# Editing a minibinder against a Dermacoccus SRPBCC family protein

The target was an SRPBCC family protein from Dermacoccus.

Target sequence: MKRIDVHADGPASVDAAWQAYVHVDRWRDWSPHMPPVEADAVVISPGAEGRWRLGPVTVGRFVITDVDAAARTWNWRVSVLGLTTTGEHRVEVRRSGCRCHMAMDLPPLVGHAYRPVAWWALHRLARSS

Starting binder: MTNEEAMDLAEEKFKKKYGKDKEAVKLFSKAKKAYLDFGNLEAELKDNPDKFTPEDDQELKDKLMKFAKELFKLYFHVKKIEAKQ

Computed backbone of the complex, before any changes:
């Protein structure tokens, strides 16, 4: 396992980006490749659970472990196609918008391959309104 | 490490485990090409994010969806191989 850490800047306010990050019903807006998501809450909170499905097949599950609205951070534990890991997420203020972050522990080649997908999703998140 | 170097290494590892299955090798090659099309475009756009257009965004979506389709075909084929073993 190796940590990847990815960020993207954009013109969205920190509040707009944060809302798009913590509203599960908004996730497919900035991550359009994401399969349909089923979650037990619309706004994430510690202990909230969800899953991703492709037809009848569950391809992944998540549990929200931490949410800190004051710091604009949230973390989860996820399992996708047999790979289990954790993720850290943060939004911070920038001069003319925000910076959106994610970090995950992944096998080195999987992590390398995921970095451009993560960057693109964060780029879209940082443009959320 | 470039996207091509990373995918060549991943392909070598994949072939060590599944190289005897010709369909698995073919599916990996298709997923690799689709990934490189996506990842190389993202790298180019990431260098100039202020020049990123809606047409560029749509192109990334199309390339990522193609990669996802090829990746899932590969994944389910590998699961089928493993179920026979």
């Amino acid at each position: 396992m190796k940590r990847i850490d990815v960020h993207a800047d954009g013109p969205a306010s920190v509040d707009a980006a944060w809302q798009a990050y913590v509203h599960v019903d908004r996730w497919r807006d900035w991550s359009p490749h994401m399969p349909p998501v089923e979650a037990d809450a619309v706004v994430i909170s510690p202990g909230a659970e969800g899953r991703w499905r492709l037809g009848p097949v569950t391809v992944g599950r998540f549990v929200i472990t931490d949410v800190d609205a004051a710091a604009r951070t949230w973390n989860w534990r996820v399992s996708v196609l047999g790979l289990t890991t954790t993720g850290e997420h943060r939004v911070e203020v920038r001069r003319s918008g925000c910076r959106c972050h994610m970090a995950m522990d992944l096998p080195p080649l999987v992590g390398h391959a995921y970095r451009p997908v993560a960057w693109w999703a964060l780029h879209r998140l940082a443009r959320s309104s | 490490m470039t996207n091509e170097e990373a995918m060549d290494l991943a392909e070598e590892k994949f072939k060590k485990k599944y190289g005897k299955d010709k369909e698995a090798v073919k599916l990996f090659s298709k997923a690799k090409k689709a990934y490189l099309d996506f990842g190389n475009l993202e790298a180019e756009l990431k260098d100039n994010p202020d020049k990123f257009t809606p047409e560029d965004d749509q192109e990334l979506k199309d390339k990522l969806m193609k990669f996802a389709k090829e990746l899932f075909k590969l994944y389910f084929h590998v699961k089928k191989i493993e179920a026979k073993q």

All structures and binding outcomes described here were computed, not measured.

Design 1. Were the binder to take on K46W/F52L/L64T/Y75F, the model predicted, it would bind far more weakly than the starting design. Thr64, in the binder's third helix, kept the target's His33 but lost Val117 and Trp120. Leu52, in a binder loop, kept His123 but lost Trp119 and Trp120. Trp46 and Phe75 retained their predecessors' packing partners. The binder's Phe38 and Asp57 also stopped packing against Trp120, so uncovering that ring may have been the main cost.

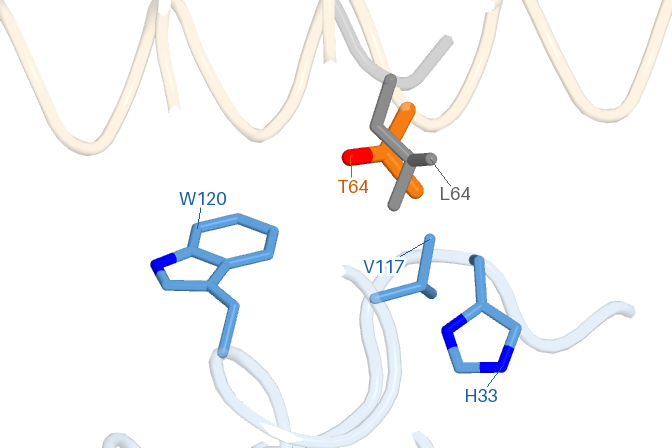
L64T beside the target's His33, Val117 and Trp120, with the old side chain gray, the new one orange and target residues blue. These views use one predicted model apiece and draw its polar contacts as dashes; the text follows the consensus of the predictions, so the two can differ.

Design 2. For Y35F, the predicted outcome was a gain of affinity. In the second helix, tyrosine had touched the target's Ala113 and Pro116 and hydrogen-bonded to the Ala113 backbone. Phenylalanine gave up the bond, kept both neighbors and added His112. Broader ring packing apparently outweighed the hydroxyl, and this design became the incumbent.

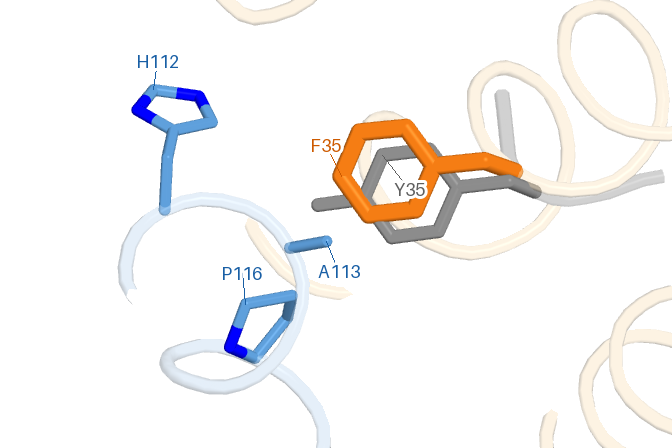
Y35F with the target's His112, Ala113 and Pro116.

Design 3. K46L on the target: a severe predicted impairment. Lys46, in the second helix, had rested against the target's Trp119. Leucine might seem a natural partner for tryptophan, but the model could not place this variant reliably, leaving no contacts to explain the loss.

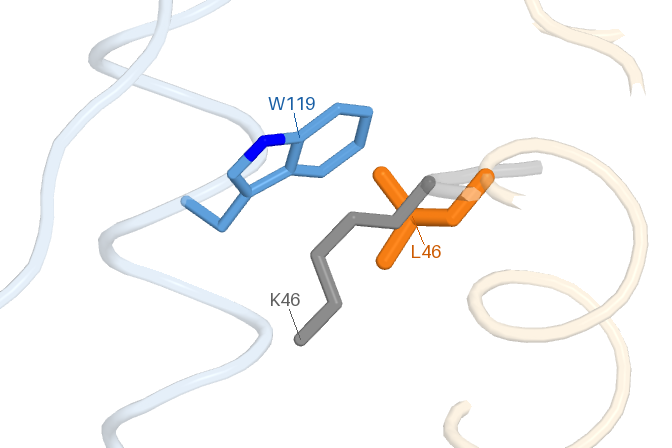
K46L laid onto the earlier design's pose, near the target's Trp119.

Design 4. Computed for M1A/E42A/L45P/L64N was much weaker binding. Ala42 kept the target's Trp119 but lost Pro116, while Asn64 hydrogen-bonded to His33 and let go of Val117. The pose shifted, and the binder's Phe67 met Val117 instead. Pro45 may also have strained the second helix, since proline lacks a backbone hydrogen-bond donor.

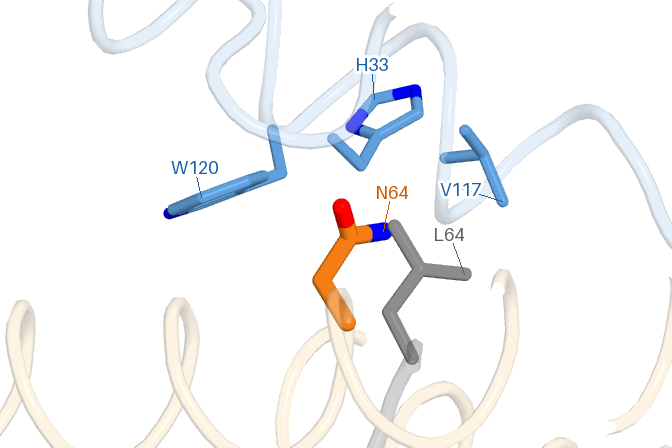
L64N with the target's His33, Val117 and Trp120.

Design 5. For this binder, N3L/Y18F/G39A/E42Q was predicted to hinder binding. In the first helix, Leu3 replaced a hydrogen bond to the target's His112 with simple packing. Gln42 kept Pro116 and Trp119, Ala39 only grazed Pro116, and Phe18 had no consistent partner. The missing bond was a plausible cause, though it was not tested alone.

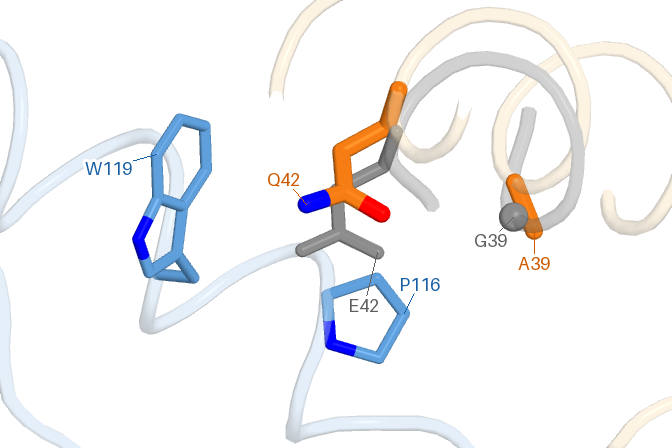
E42Q and G39A near the target's Pro116 and Trp119.

Design 6. Variant N3S/L9I/F35M/F38Y showed a large loss of predicted affinity and had no dependable pose. The four original residues had covered a helical stretch of the target: Asn3 bonded to His112, Leu9 touched Leu109, and the two phenylalanines spanned His112 to Val117. Disturbing so much of that surface at once may have been too much.

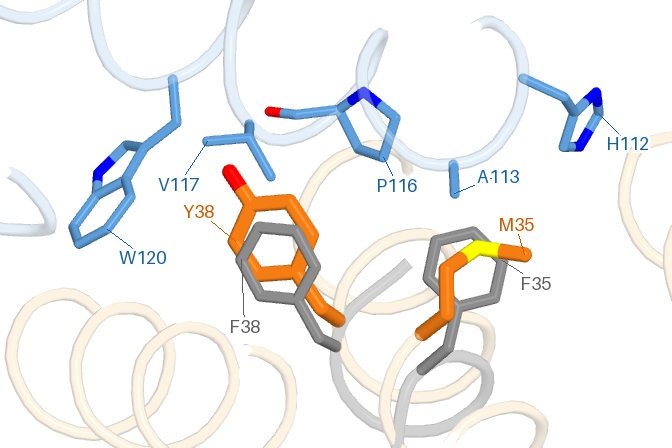
F38Y and F35M laid onto the earlier design's pose, with the target's His112, Ala113, Pro116, Val117 and Trp120.

Design 7. With A6L/K26E, the binder was expected to lose affinity. Ala6 had touched only the target's His112, whereas leucine also reached Leu109 and Ala113. However, the binder's Asn3 lost its hydrogen bond to His112, perhaps displaced by the added bulk. Position 26 had no lasting target contact before or after.

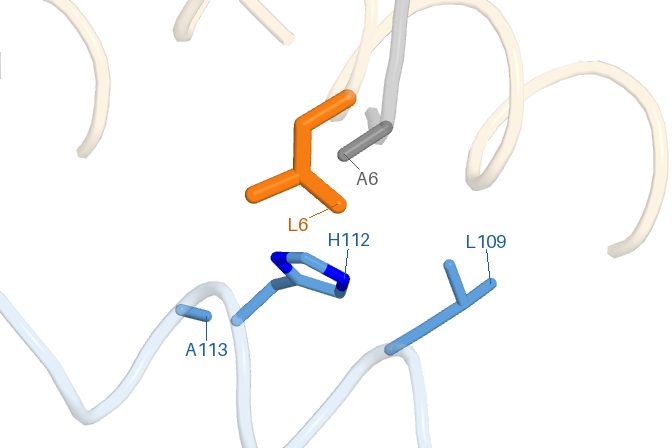
A6L with the target's Leu109, His112 and Ala113.

Design 8. The predicted outcome of F35Y/K61F was a loss of affinity. Tyr35 regained its bond to the target's Ala113 backbone and dropped His112, reversing design 2. Phe61 lay against Pro32 and Trp120 as lysine had, without placing a positive charge near Arg124. The reversion could have accounted for the decline, leaving the effect of Phe61 unclear.

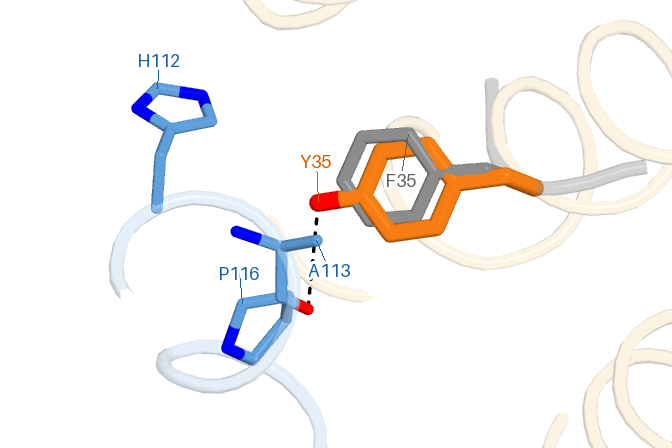
F35Y with the target's His112, Ala113 and Pro116.

Design 9. T2Y/N3Y came out as a major predicted impairment. Tyr2 lost threonine's faint touch on the target's His112, and Tyr3 abandoned the His112 hydrogen bond to lean on Pro116. Contact with the target's Leu109 passed from the binder's Leu9 to Ala10, suggesting that the bulky rings had nudged the first helix out of place.

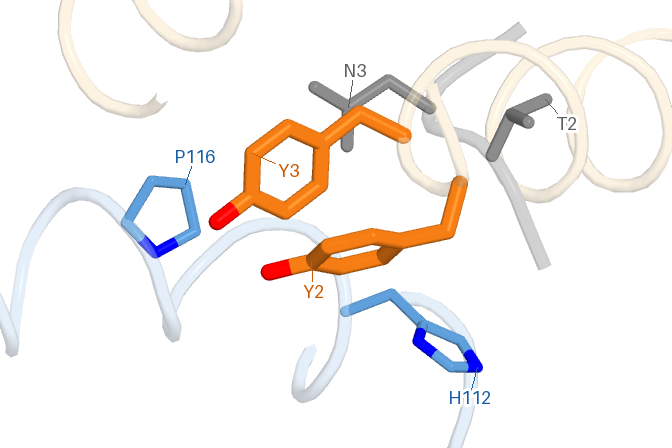
N3Y and T2Y with the target's His112 and Pro116.

Design 10. The computed result for E42M was far weaker binding. Methionine kept glutamate's contacts with the target's Pro116 and Trp119 and added Trp120, but the binder's Phe35 came off Pro116. The new hydrophobic contact may have come at the expense of a more useful one.

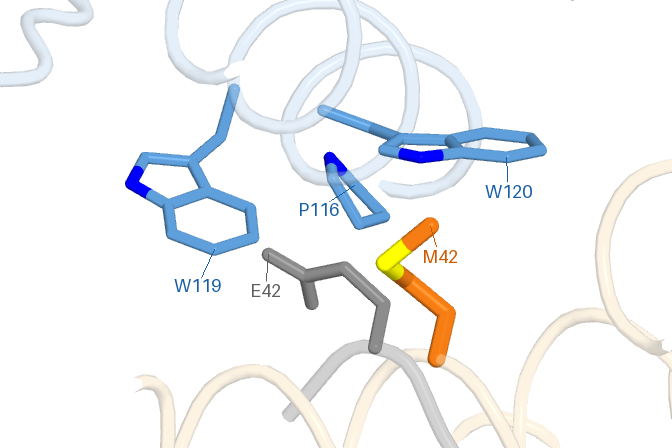
E42M with the target's Pro116, Trp119 and Trp120.

Design 11. L64N was predicted to hinder this binder badly. Asparagine touched the same target residues as leucine, His33, Val117 and Trp120, so the contacts alone did not explain the drop. A likely reason was the cost of removing a polar amide from water to sit on a largely nonpolar patch.

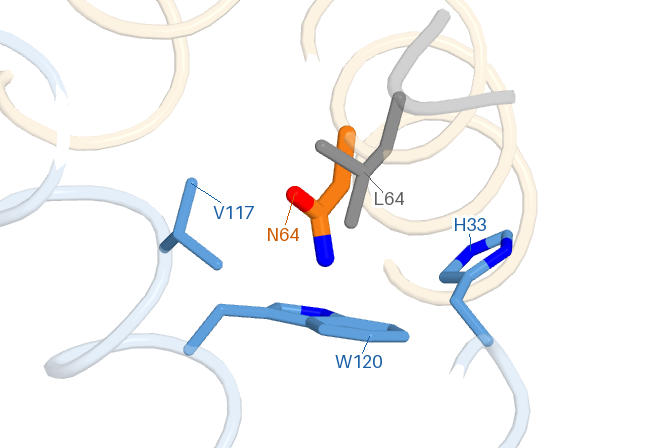
L64N against the target's His33, Val117 and Trp120.

Design 12. Variant M1V/D57A fell steeply in predicted affinity, and its placement was uncertain. Met1 had only brushed the target's His112. Asp57, in the third helix, had nestled against Trp120, hydrogen-bonded to it and formed a salt bridge with Arg124. Alanine can make neither polar interaction, so D57A was the likelier cause.

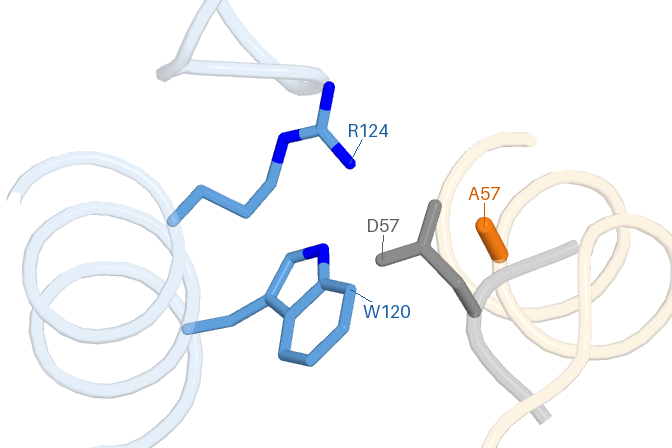
D57A with the target's Trp120 and Arg124.

Design 13. Had the binder taken on A10Y/F35M/K46Y/F52N, its predicted binding would have been much poorer. No reliable pose emerged. The edits removed the ring facing the target's His112, Ala113 and Pro116 and the ring facing Trp119, Trp120 and His123, while adding bulk near Leu109 and Trp119. Their effects could not be separated.

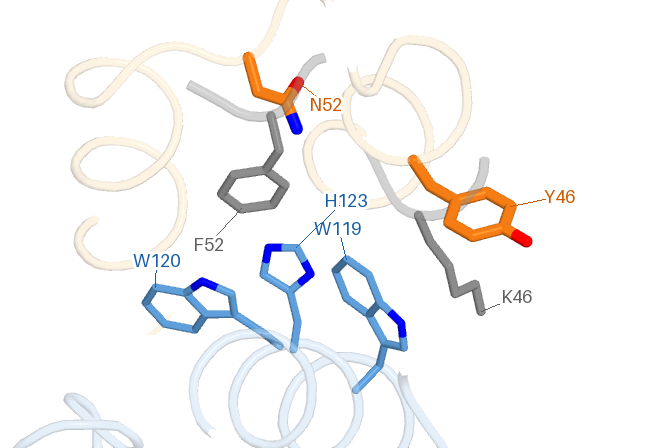
K46Y and F52N laid onto the earlier design's pose, with the target's Trp119, Trp120 and His123.

Design 14. For K13L/E42Q/K46E/F52M, the prediction was a gain of affinity. Glu46 stayed against the target's Trp119 and formed a salt bridge with Arg115. Gln42 kept its partners, Leu13 only skimmed Leu109, and Met52 retained just His123. Nearby, the binder's Pro49 reached Trp119 and its Asp50 paired with Arg127. Better charge matching plausibly helped, although no edit was isolated. All four were carried forward in the new incumbent.

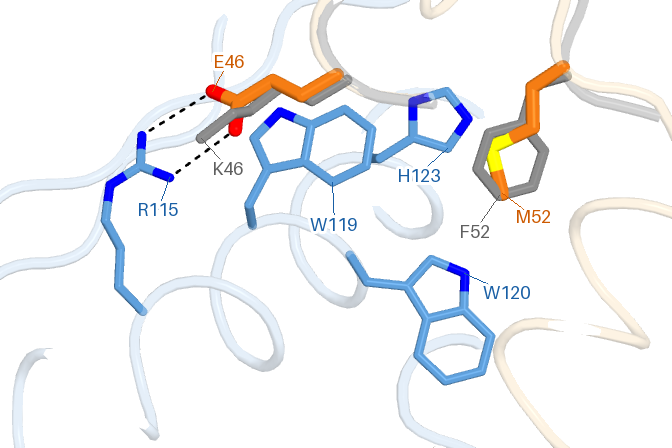
F52M and K46E with the target's Arg115, Trp119, Trp120 and His123.

Design 15. M1S/D57V on the target: a heavy predicted impairment, with no trustworthy pose. Valine, like alanine before it, could not reproduce Asp57's bonds to the target's Trp120 and Arg124. Position 1 changed both times too, but it had been marginal to the interface, so the evidence again pointed to the carboxylate.

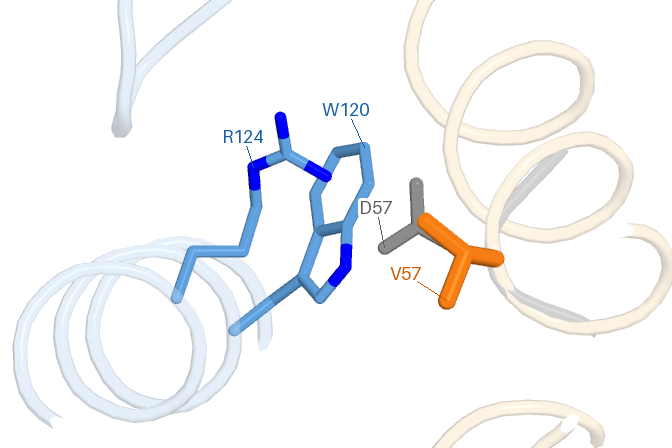
D57V laid onto the earlier design's pose, with the target's Trp120 and Arg124.

Design 16. Tighter binding was computed for F35W/L64V. Trp35 kept the target's His112, Ala113 and Pro116 and hydrogen-bonded to the Ala113 backbone, combining what phenylalanine and tyrosine had each offered. Val64 stayed nonpolar and retained His33, Val117 and Trp120. The binder's Met52, Lys61 and Met65 picked up Trp119, Pro32 and His33, respectively, suggesting a closer fit. Credit belonged to the pair, and this design became the incumbent.

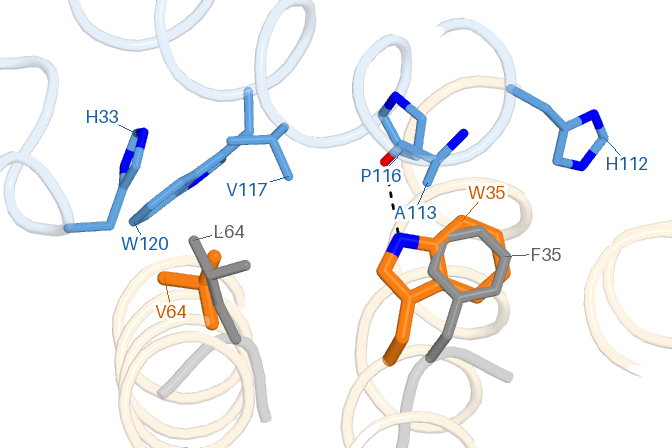
F35W and L64V with the target's His33, His112, Ala113, Pro116, Val117 and Trp120.

Design 17. F38N/K61R was predicted to hinder binding greatly. Phe38, in the second helix, had covered the target's Pro116, Val117 and Trp120, while asparagine scarcely reached the first two. Arg61 kept Pro32 and Trp120 but brought positive charge close to Arg124. The binder's Met52 also lost Trp119, and Val64 lost Val117. Thinner packing and repulsion could both have contributed.

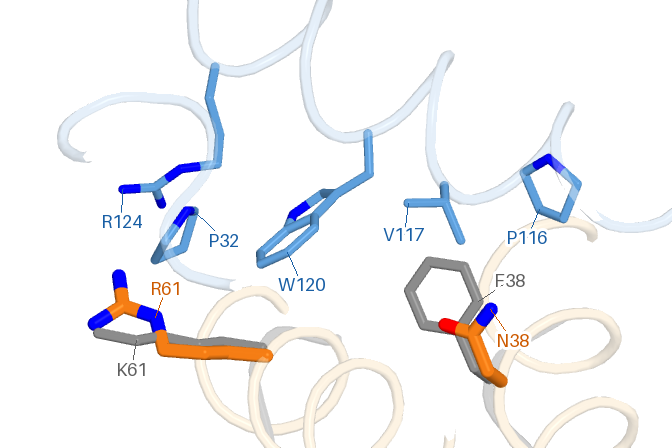
K61R and F38N with the target's Pro32, Pro116, Val117, Trp120 and Arg124.

Design 18. Variant M52L was about level with the incumbent in predicted affinity. Leucine held the target's His123 but lost Trp119, so that contact seemed dispensable at this loop position. Met52 was kept.

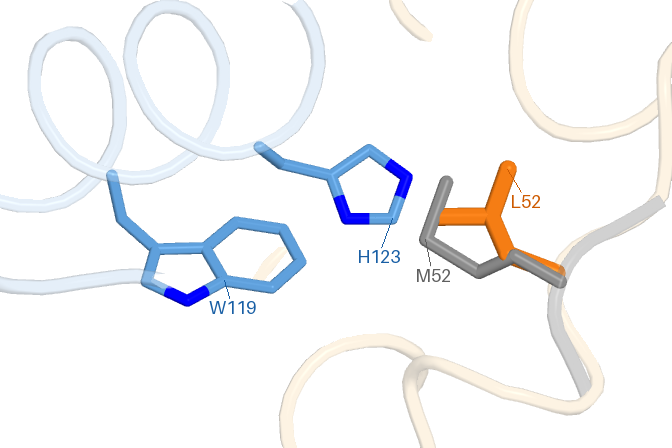
M52L with the target's Trp119 and His123.

Design 19. Were the binder to adopt M1P/A10V/E46G/V64R, the expected result would be a large loss of binding. The model found no convincing pose. Gly46 removed the side chain that had paired with the target's Arg115, and Arg64 put a long, charged group where valine had met His33, Val117 and Trp120. Either could have mattered more than the edits at the lightly engaged positions 1 and 10.

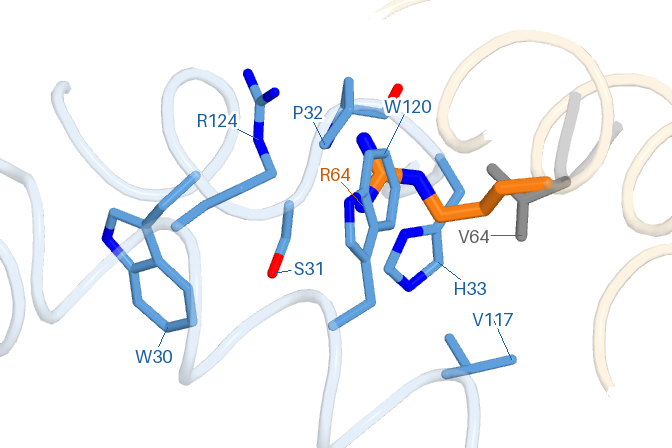
V64R laid onto the earlier design's pose, with the target's Trp30, Ser31, Pro32, His33, Val117, Trp120 and Arg124.

Design 16 was the best overall, carrying K13L/Y35W/E42Q/K46E/F52M/L64V relative to the start. It was predicted to bind far better than the starting design, and its interface was modelled with confidence.

Final binder: MTNEEAMDLAEELFKKKYGKDKEAVKLFSKAKKAWLDFGNLQAELEDNPDKMTPEDDQELKDKVMKFAKELFKLYFHVKKIEAKQ

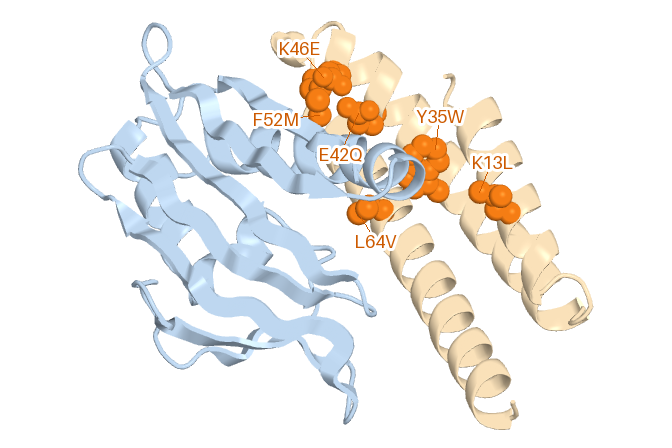
The whole final complex, with the target pale blue, the binder pale orange and side chains that differ from the start as orange spheres.

The predictions favored a binder that covered the target's helical face from Leu109 to Arg127 with nonpolar side chains and met its arginines with acids. At binder position 35, they preferred an aromatic ring that reached His112 as well as Ala113 and Pro116, with tryptophan adding a backbone hydrogen bond in the best design. Phe38 and a nonpolar leucine or valine at 64 covered the target's Val117 and Trp120. Binder position 42 accommodated glutamate or glutamine, and 52 took methionine or leucine about equally well.

The favored polar contacts joined the binder's Asp57 to the target's Trp120 and Arg124, Glu46 to Arg115, Asp50 to Arg127, and Asn3 to His112. The binder's Leu71, Phe72, Tyr75 and Phe76 also covered a patch formed by the target's Leu54, Val57, Val59 and Leu81, though that region was hardly tested.

The clearest things to avoid, each predicted to be costly on its own, were asparagine at binder position 64, methionine at 42 and leucine at 46. Combined edits also argued against removing Asp57, shrinking Phe38 or adding bulk at positions 3 and 6. Extra hydrophobic contact was not favored when it came with the loss of an existing ring contact or hydrogen bond.